Student: The target is regulatory protein zeste from Portunus trituberculatus, possibly a single domain of it, and the binder is an 87-residue minibinder.
Target: MAAAFSEKTCCSAPVSGLDKQQLIELVKEHIEVINDKSTKFYSANKKALAWQEIARKFSDVSGYKKTPQQVRKIWENIKNR
Starting binder: QSPEERLFNFLRYFLRIVERGGISAETAEELLNEIKRKIEATSFSEENKDMFMILLGKVLEKVKQGDQKGAIEVLSEVVRKVAPLLQ

This is the structural model for those sequences.
């Protein structure tokens, strides 16, 4: 039931291990853009679009609405463990 | 002058340039690099900064396509969205 996802509505709630694995796969689809070292506007714009798409797909998979900023933070925590 | 006011004034400057027409993609990108730095200096939320970056990417696309009216329309939208945040 799609509405039942609201029962896990806290956007700061811990992300499950399976959800983390899915986020990793989504990030891999965009990894060249995300890791681009350029400081130019074009690169920054493409990164913003990439994170927007990752957040959209991750929200669909996990059932929690996550913003691009939230999924970036989850990714950074995964990357730094 | 606040970083938000500096950004707003520079966006209006950029809008005037786009309205004149004939701007090259290279010149637009140089101005957008400066706008990016000005956005970064503001206290706006990350959500607002991301929204502005995405809309400004559409402005660049319109400039590359030679779509002056489209570029003006999108850039005017950015100016309208920044204005209330100066409060």
């Amino acid at each position: 039931m799609a509405a039942a996802f609201s029962e896990k509505t806290c956007c700061s709630a811990p992300v499950s291990g399976l959800d983390k694995q899915q986020l990793i796969e989504l990030v891999k689809e965009h990894i060249e853009v995300i890791n681009d070292k350029s400081t130019k506007f074009y690169s920054a714009n493409k990164k913003a679009l990439a994170w927007q798409e990752i957040a959209r797909k991750f929200s669909d998979v996990s059932g929690y609405k996550k913003t691009p900023q939230q999924v970036r933070k989850i990714w950074e925590n995964i990357k730094n463990r | 002058q606040s970083p938000e006011e500096r950004l707003f004034n520079f966006l209006r400057y950029f809008l005037r340039i786009v309205e004149r027409g004939g701007i090259s993609a290279e010149t637009a990108e140089e101005l957008l690099n400066e706008i990016k730095r000005k956005i970064e200096a503001t206290s706006f939320s990350e959500e607002n900064k991301d929204m502005f970056m995405i809309l400004l990417g559409k402005v660049l696309e319109k400039v590359k396509q030679g779509d002056q009216k489209g570029a003006i329309e999108v850039l005017s939208e950015v100016v309208r969205k920044v204005a209330p945040l100066l409060q």

Tutor: Both the structures and the binding changes we discuss are computed by a model; none of them has been measured.

Student: Round one is N33->E, on the binder's helix 2. The start has no dependable predicted pose, so I can't say what N33 touches. What does glutamate do?

Tutor: The mutation is predicted to improve binding, and the E33 design becomes the incumbent. E33 now rests against the target's K40 and F41, and its side chain hydrogen-bonds to the backbone of F41. A likely reason is charge: an acid suits a spot beside a lysine better than a neutral asparagine.

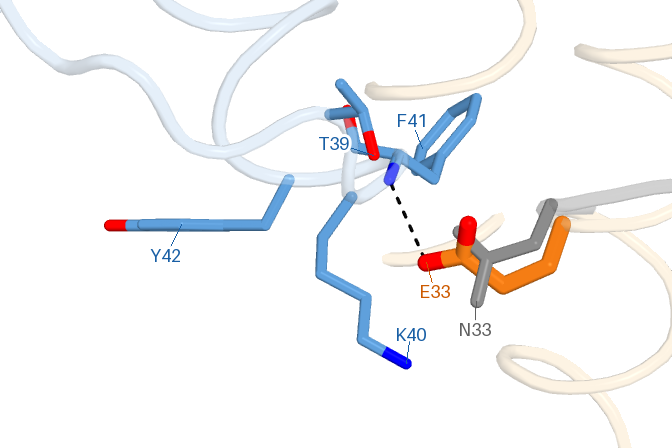
Close-up of N33->E, with the old side chain gray, the new one orange and the target's T39, K40, F41 and Y42 blue. Each close-up shows one of several predicted models, with close polar atoms joined by dashes; only those that persist from model to model count as bonds in the text.

Student: Next, two mutations together: E33->H, which replaces the residue we just discussed, and G57->T on helix 3, where the glycine only grazes the target's F41 and N45. How does the pair do?

Tutor: It is inferior by the score, and by a wide margin, so the E33 design stays. The model no longer places the binder reliably, so neither new residue has contacts to read. Losing the acid beside K40 may contribute, but the pair can't be split.

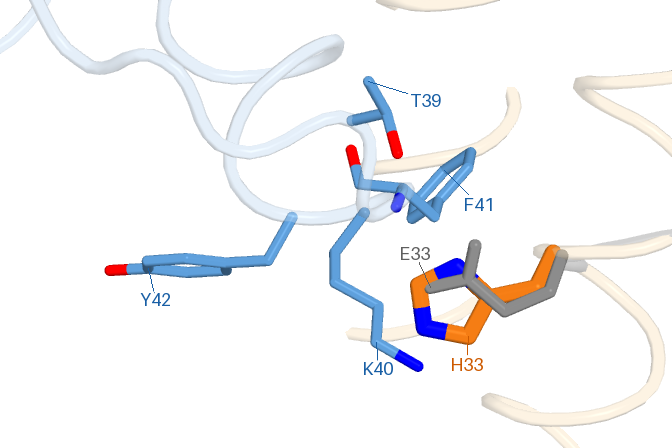
Close-up of E33->H, laid onto the earlier design's pose, with the target's T39, K40, F41 and Y42.

Student: Now E46->Q on helix 3. E46 has only a faint contact with the target's Q69. Does removing its charge matter?

Tutor: It is predicted to impair binding severely, and the incumbent is unchanged. The predicted pose dissolves, which such a faint contact doesn't explain. All we can say is that the mutation removes a negative charge while keeping nearly the same size.

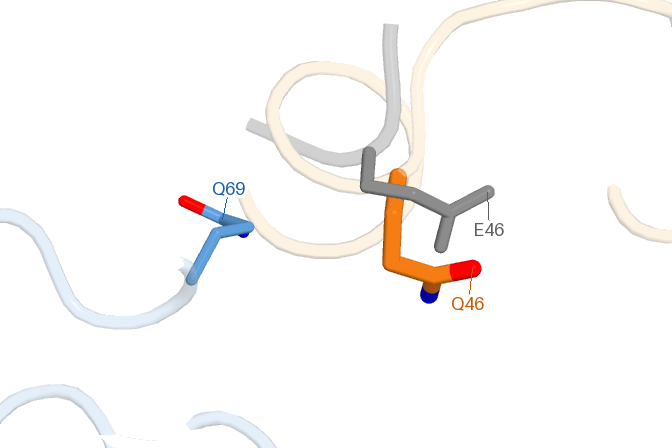
Close-up of E46->Q, with the target's Q69.

Student: Back to helix 2 with E33->D. The glutamate lies against K40 and F41 and hydrogen-bonds to F41's backbone. Aspartate has the same charge on a shorter side chain. Which does the model prefer?

Tutor: Aspartate: the mutation is predicted to boost binding, and D33 joins the incumbent. D33 keeps the hydrogen bond to F41's backbone and forms a salt bridge with K40, though it no longer packs against F41. The shorter acid probably pairs better with the lysine here.

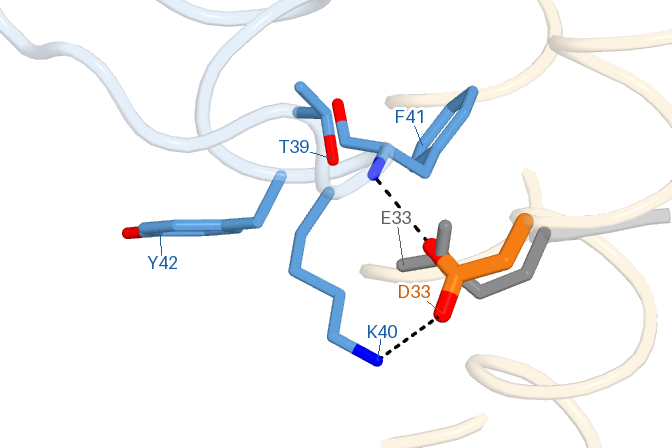
Close-up of E33->D, with the target's T39, K40, F41 and Y42.

Student: One helical turn along is K36->L. K36 hydrogen-bonds to the backbone of the target's T39 and lies against K40, F41 and A44. What happens when the charge goes?

Tutor: By the score the new design is superior, so L36 is carried forward. It gives up the hydrogen bond and the contact with K40 but still covers F41 and A44. Elsewhere, the binder's E46 gains a salt bridge with the target's R72. Leucine plausibly suits the nonpolar F41 and A44, and it takes a positive charge away from K40.

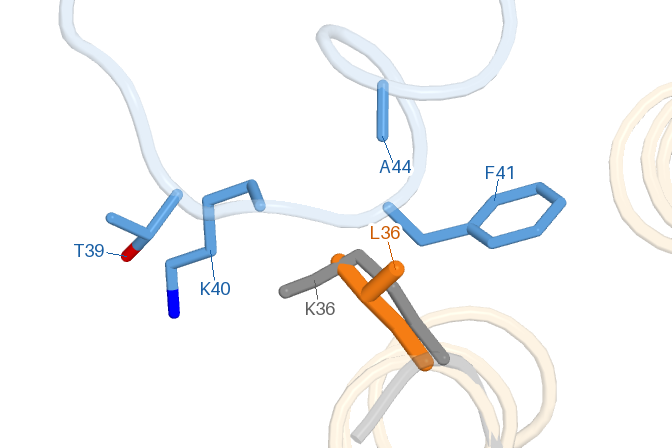
Close-up of K36->L, with the target's T39, K40, F41 and A44.

Student: L32->F is also on helix 2. L32 packs against the target's F41, so could a ring be a good partner for another ring?

Tutor: The mutation is predicted to diminish binding, and L32 remains. F32 still meets F41, and the binder's M53 even picks up a contact with N45, so the contacts don't account for the loss. Perhaps the bulkier ring simply fits less well.

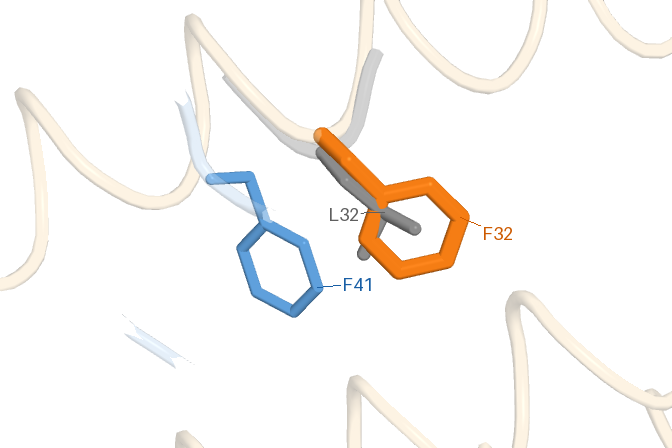
Close-up of L32->F, with the target's F41.

Student: On helix 3, the mutation is I54->H. I54 sits against the target's A48, L49 and Q52. Can histidine take over?

Tutor: No, binding is predicted to be heavily impaired, and the incumbent holds. The binder loses its reliable pose. Histidine is more polar than isoleucine, which probably makes it a poor match for A48 and L49.

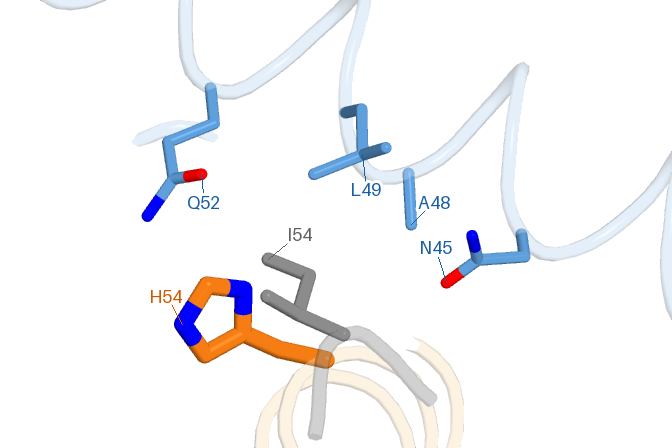
Close-up of I54->H, with the target's N45, A48, L49 and Q52.

Student: Then D33->P. D33 has the salt bridge with K40 and the hydrogen bond to F41's backbone. What does proline do in the middle of this?

Tutor: It is far inferior by the score, and D33 stays. No trustworthy pose survives. Proline has no charge to offer K40 and tends to disrupt helices, so either effect could be at work.

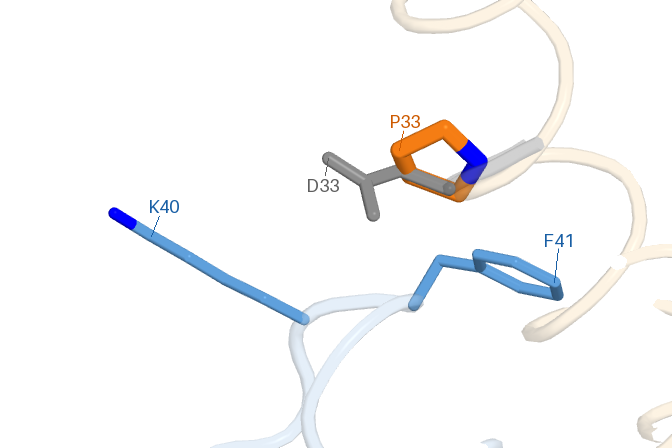
Close-up of D33->P, with the target's K40 and F41.

Student: Another pair: D33->N and L36->Y. D33 is as before, and L36 covers F41 and A44. The tyrosine brings more surface, while the asparagine gives up the charge. Which way does it go?

Tutor: Sharply down: the pair is predicted to diminish binding by a large amount, and it is dropped. N33 keeps its contact with K40 and the hydrogen bond to F41's backbone but has no salt bridge. Y36 reaches T39, K40, F41 and A44, and the binder's E47 gains Q69, while its L60 loses F41. The missing salt bridge is a reasonable suspect, though the two mutations weren't separated.

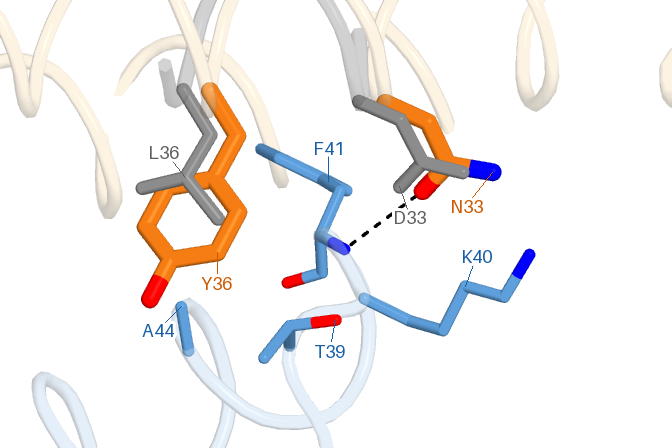
Close-up of D33->N and L36->Y, with the target's T39, K40, F41 and A44.

Student: On helix 3, M53->Q. M53 packs against F41 and A44, and its backbone hydrogen-bonds to the target's N45. Does a polar side chain work there?

Tutor: It is predicted to impair binding by a wide margin, so M53 stays. Q53 only skims F41, A44, N45 and A48, the backbone hydrogen bond is gone, and so is the salt bridge between the binder's E46 and R72. A polar amide is probably a poor partner for F41 and A44.

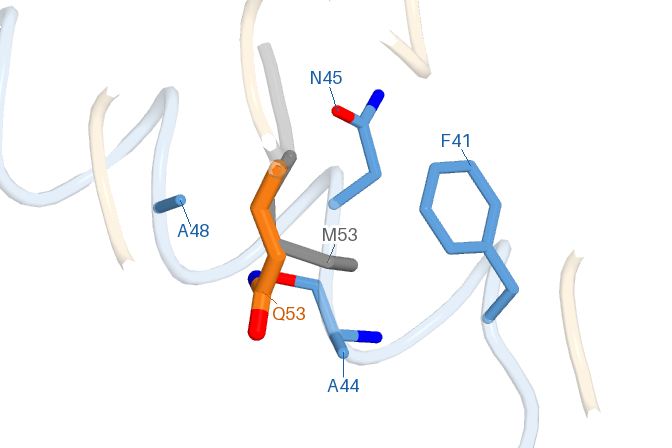
Close-up of M53->Q, with the target's F41, A44, N45 and A48.

Student: Two more together: D33->Q, and D50->L on helix 3. D50 hydrogen-bonds to the target's Q69 and has a salt bridge with R72. What if both acids go?

Tutor: The result is inferior by the score, though not drastically, and the incumbent stands. Q33 hydrogen-bonds to the backbone of T39 and F41 and still touches K40, while L50 packs against A48 and P68. Two salt bridges vanish, which may outweigh the new contacts, but we can't tell which mutation costs more.

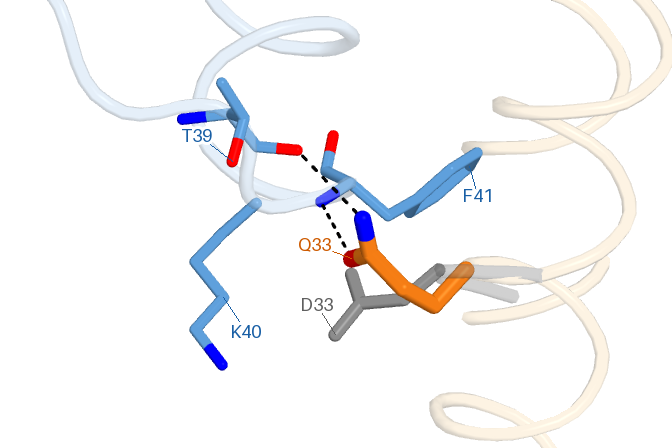
Close-up of D33->Q, with the target's T39, K40 and F41.

Student: Position 53 again, this time M53->L. That trades one nonpolar side chain for another. Does the model care?

Tutor: It does: binding is predicted to improve, and L53 enters the incumbent. It packs against F41 and keeps the backbone hydrogen bond to N45, but the contact with A44 drops out. The contacts therefore don't explain the gain, although leucine does keep the site nonpolar.

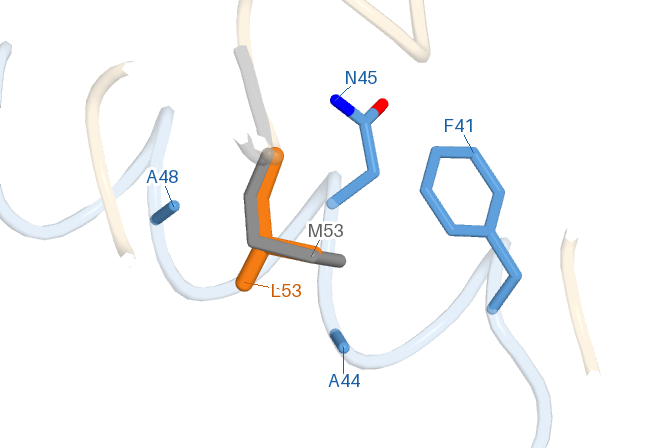
Close-up of M53->L, with the target's F41, A44, N45 and A48.

Student: Now R37->T on helix 2 with E46->D on helix 3. R37 packs against T39 and hydrogen-bonds to its backbone, while E46 just brushes Q69. What does the pair do?

Tutor: It is predicted to diminish binding greatly, and neither mutation is kept. T37 has no lasting contact with the target, D46 brushes Q69 much as E46 did, and L36 adds a contact with K40. Losing arginine's hydrogen bond may matter, since threonine is much shorter, but the pair leaves that unproven.

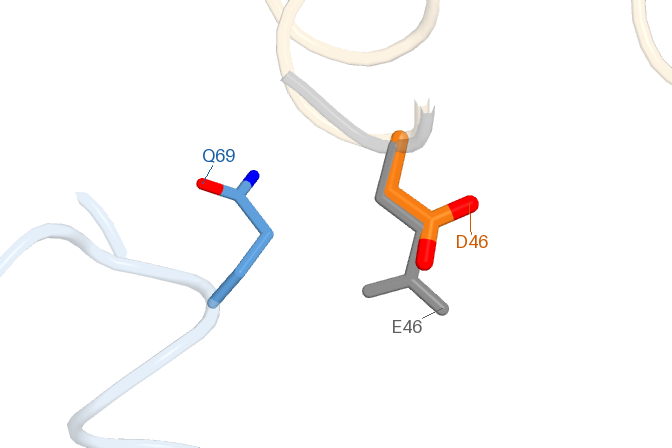
Close-up of E46->D, with the target's Q69.

Student: L32->F returns, now alongside L36->I. Both leucines pack against F41, and L36 also covers A44. Does the combination behave differently?

Tutor: It is far inferior by the score, so both leucines stay. The predicted pose falls apart. Both new residues are nonpolar, so polarity isn't the problem; shape may be, but the contacts can't show it.

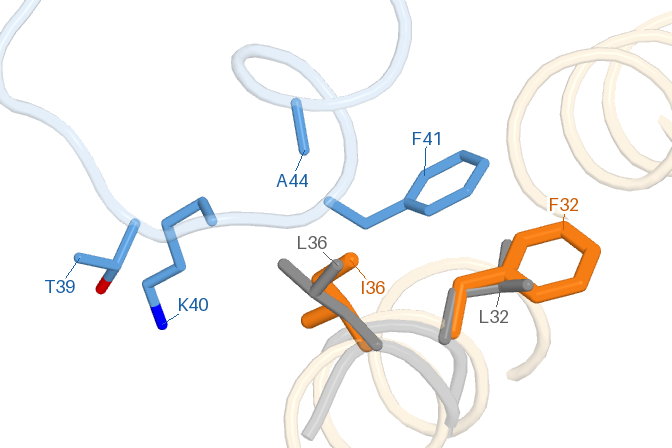
Close-up of L32->F and L36->I, with the target's T39, K40, F41 and A44.

Student: On helix 3, I54->F comes with G57->L. I54 lies against A48, L49 and Q52, and G57 lightly touches F41 and N45. Is there room for more bulk?

Tutor: Apparently not: the pair is predicted to impair binding strongly, and the incumbent is untouched. Again the model finds no dependable pose. Both side chains are larger than the ones they replace, so crowding is a fair guess, with the blame unassigned.

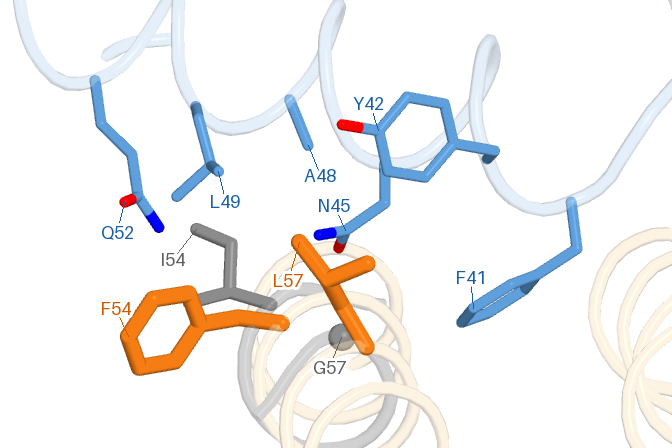
Close-up of I54->F and G57->L, with the target's F41, Y42, N45, A48, L49 and Q52.

Student: Next, E4->K on helix 1, where E4 has no steady contact with the target, plus D50->H. D50 packs against A48, hydrogen-bonds to Q69 and pairs with R72. Does giving up that salt bridge hurt?

Tutor: The pair is predicted to boost binding, so K4 and H50 both go into the incumbent. K4 still makes no steady contact. H50 packs against A48, Q52 and P68 and hydrogen-bonds to Q52, and L53 now reaches A48. Histidine's broader contact may make up for the lost charge pair, but E4->K was never tested alone.

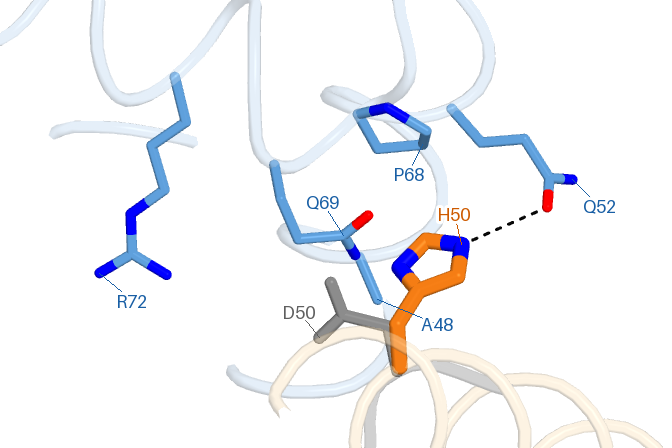
Close-up of D50->H, with the target's A48, Q52, P68, Q69 and R72.

Student: L36->F puts a ring where L36 covers F41 and A44. Does it help?

Tutor: The score barely moves, so the incumbent keeps L36. F36 touches T39 and K40 as well as F41 and A44, yet the extra contacts bring no predicted benefit. Both side chains are nonpolar, which may be what counts here.

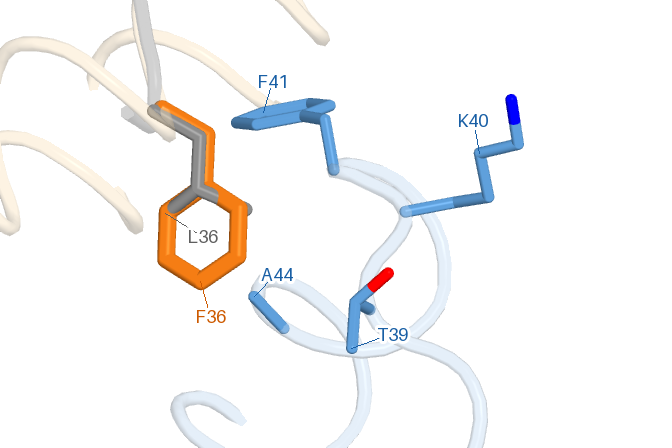
Close-up of L36->F, with the target's T39, K40, F41 and A44.

Student: And L32->Y, at the leucine that packs against F41?

Tutor: Binding is predicted to be badly impaired, and L32 stays. The reliable pose is lost. Tyrosine is bulkier and more polar than leucine, and either could be the trouble.

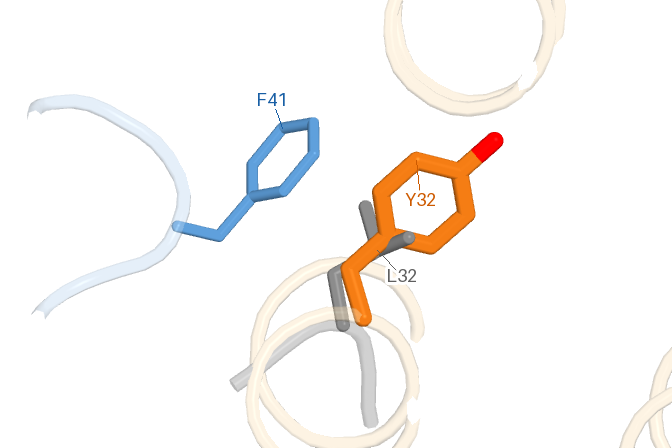
Close-up of L32->Y, with the target's F41.

Student: So which design is the overall best?

Tutor: The one with K4 and H50, which also carries D33, L36 and L53. It is far superior to the start by the score, and its predicted interface is confident.
Final binder: QSPKERLFNFLRYFLRIVERGGISAETAEELLDEILRKIEATSFSEENKHMFLILLGKVLEKVKQGDQKGAIEVLSEVVRKVAPLLQ

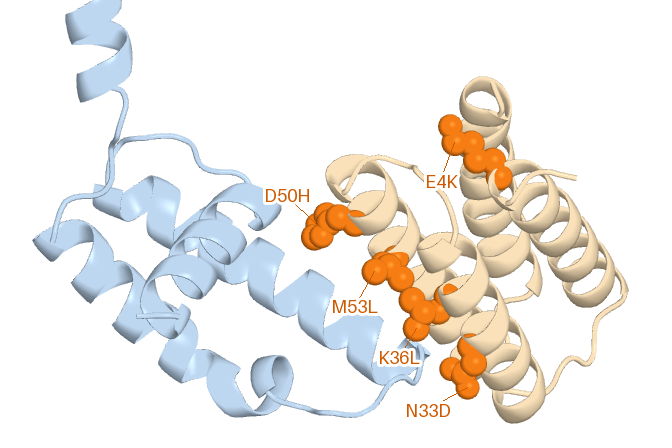
The whole final complex, with the target pale blue, the binder pale orange and the side chains that differ from the start as orange spheres.

Student: What does this target want from a binder, then?

Tutor: The predictions favor two binder helices gathered around the target's F41. On helix 2, position 33 wants an acid beside K40, with aspartate ahead of glutamate; proline fails badly, and the neutral replacements did poorly in pairs. Position 32 wants leucine, not an aromatic ring. Position 36 wants a nonpolar side chain: leucine beats lysine, and phenylalanine does equally well.

On helix 3, position 53 wants leucine, then methionine, and not glutamine. Position 54 favors isoleucine against A48 and L49; histidine fails there, and phenylalanine failed alongside a change at G57. H50 looks useful near Q52 and P68, with the caveat that it arrived together with K4. L56 and L60 also pack against F41, and E47 against Q69, but none of them was varied. Keep E46 too, although its faint contact doesn't explain why its loss is so costly. Above all, the predictions warn against polar side chains in the nonpolar contacts and against assuming that a bigger side chain or more contacts will mean better binding.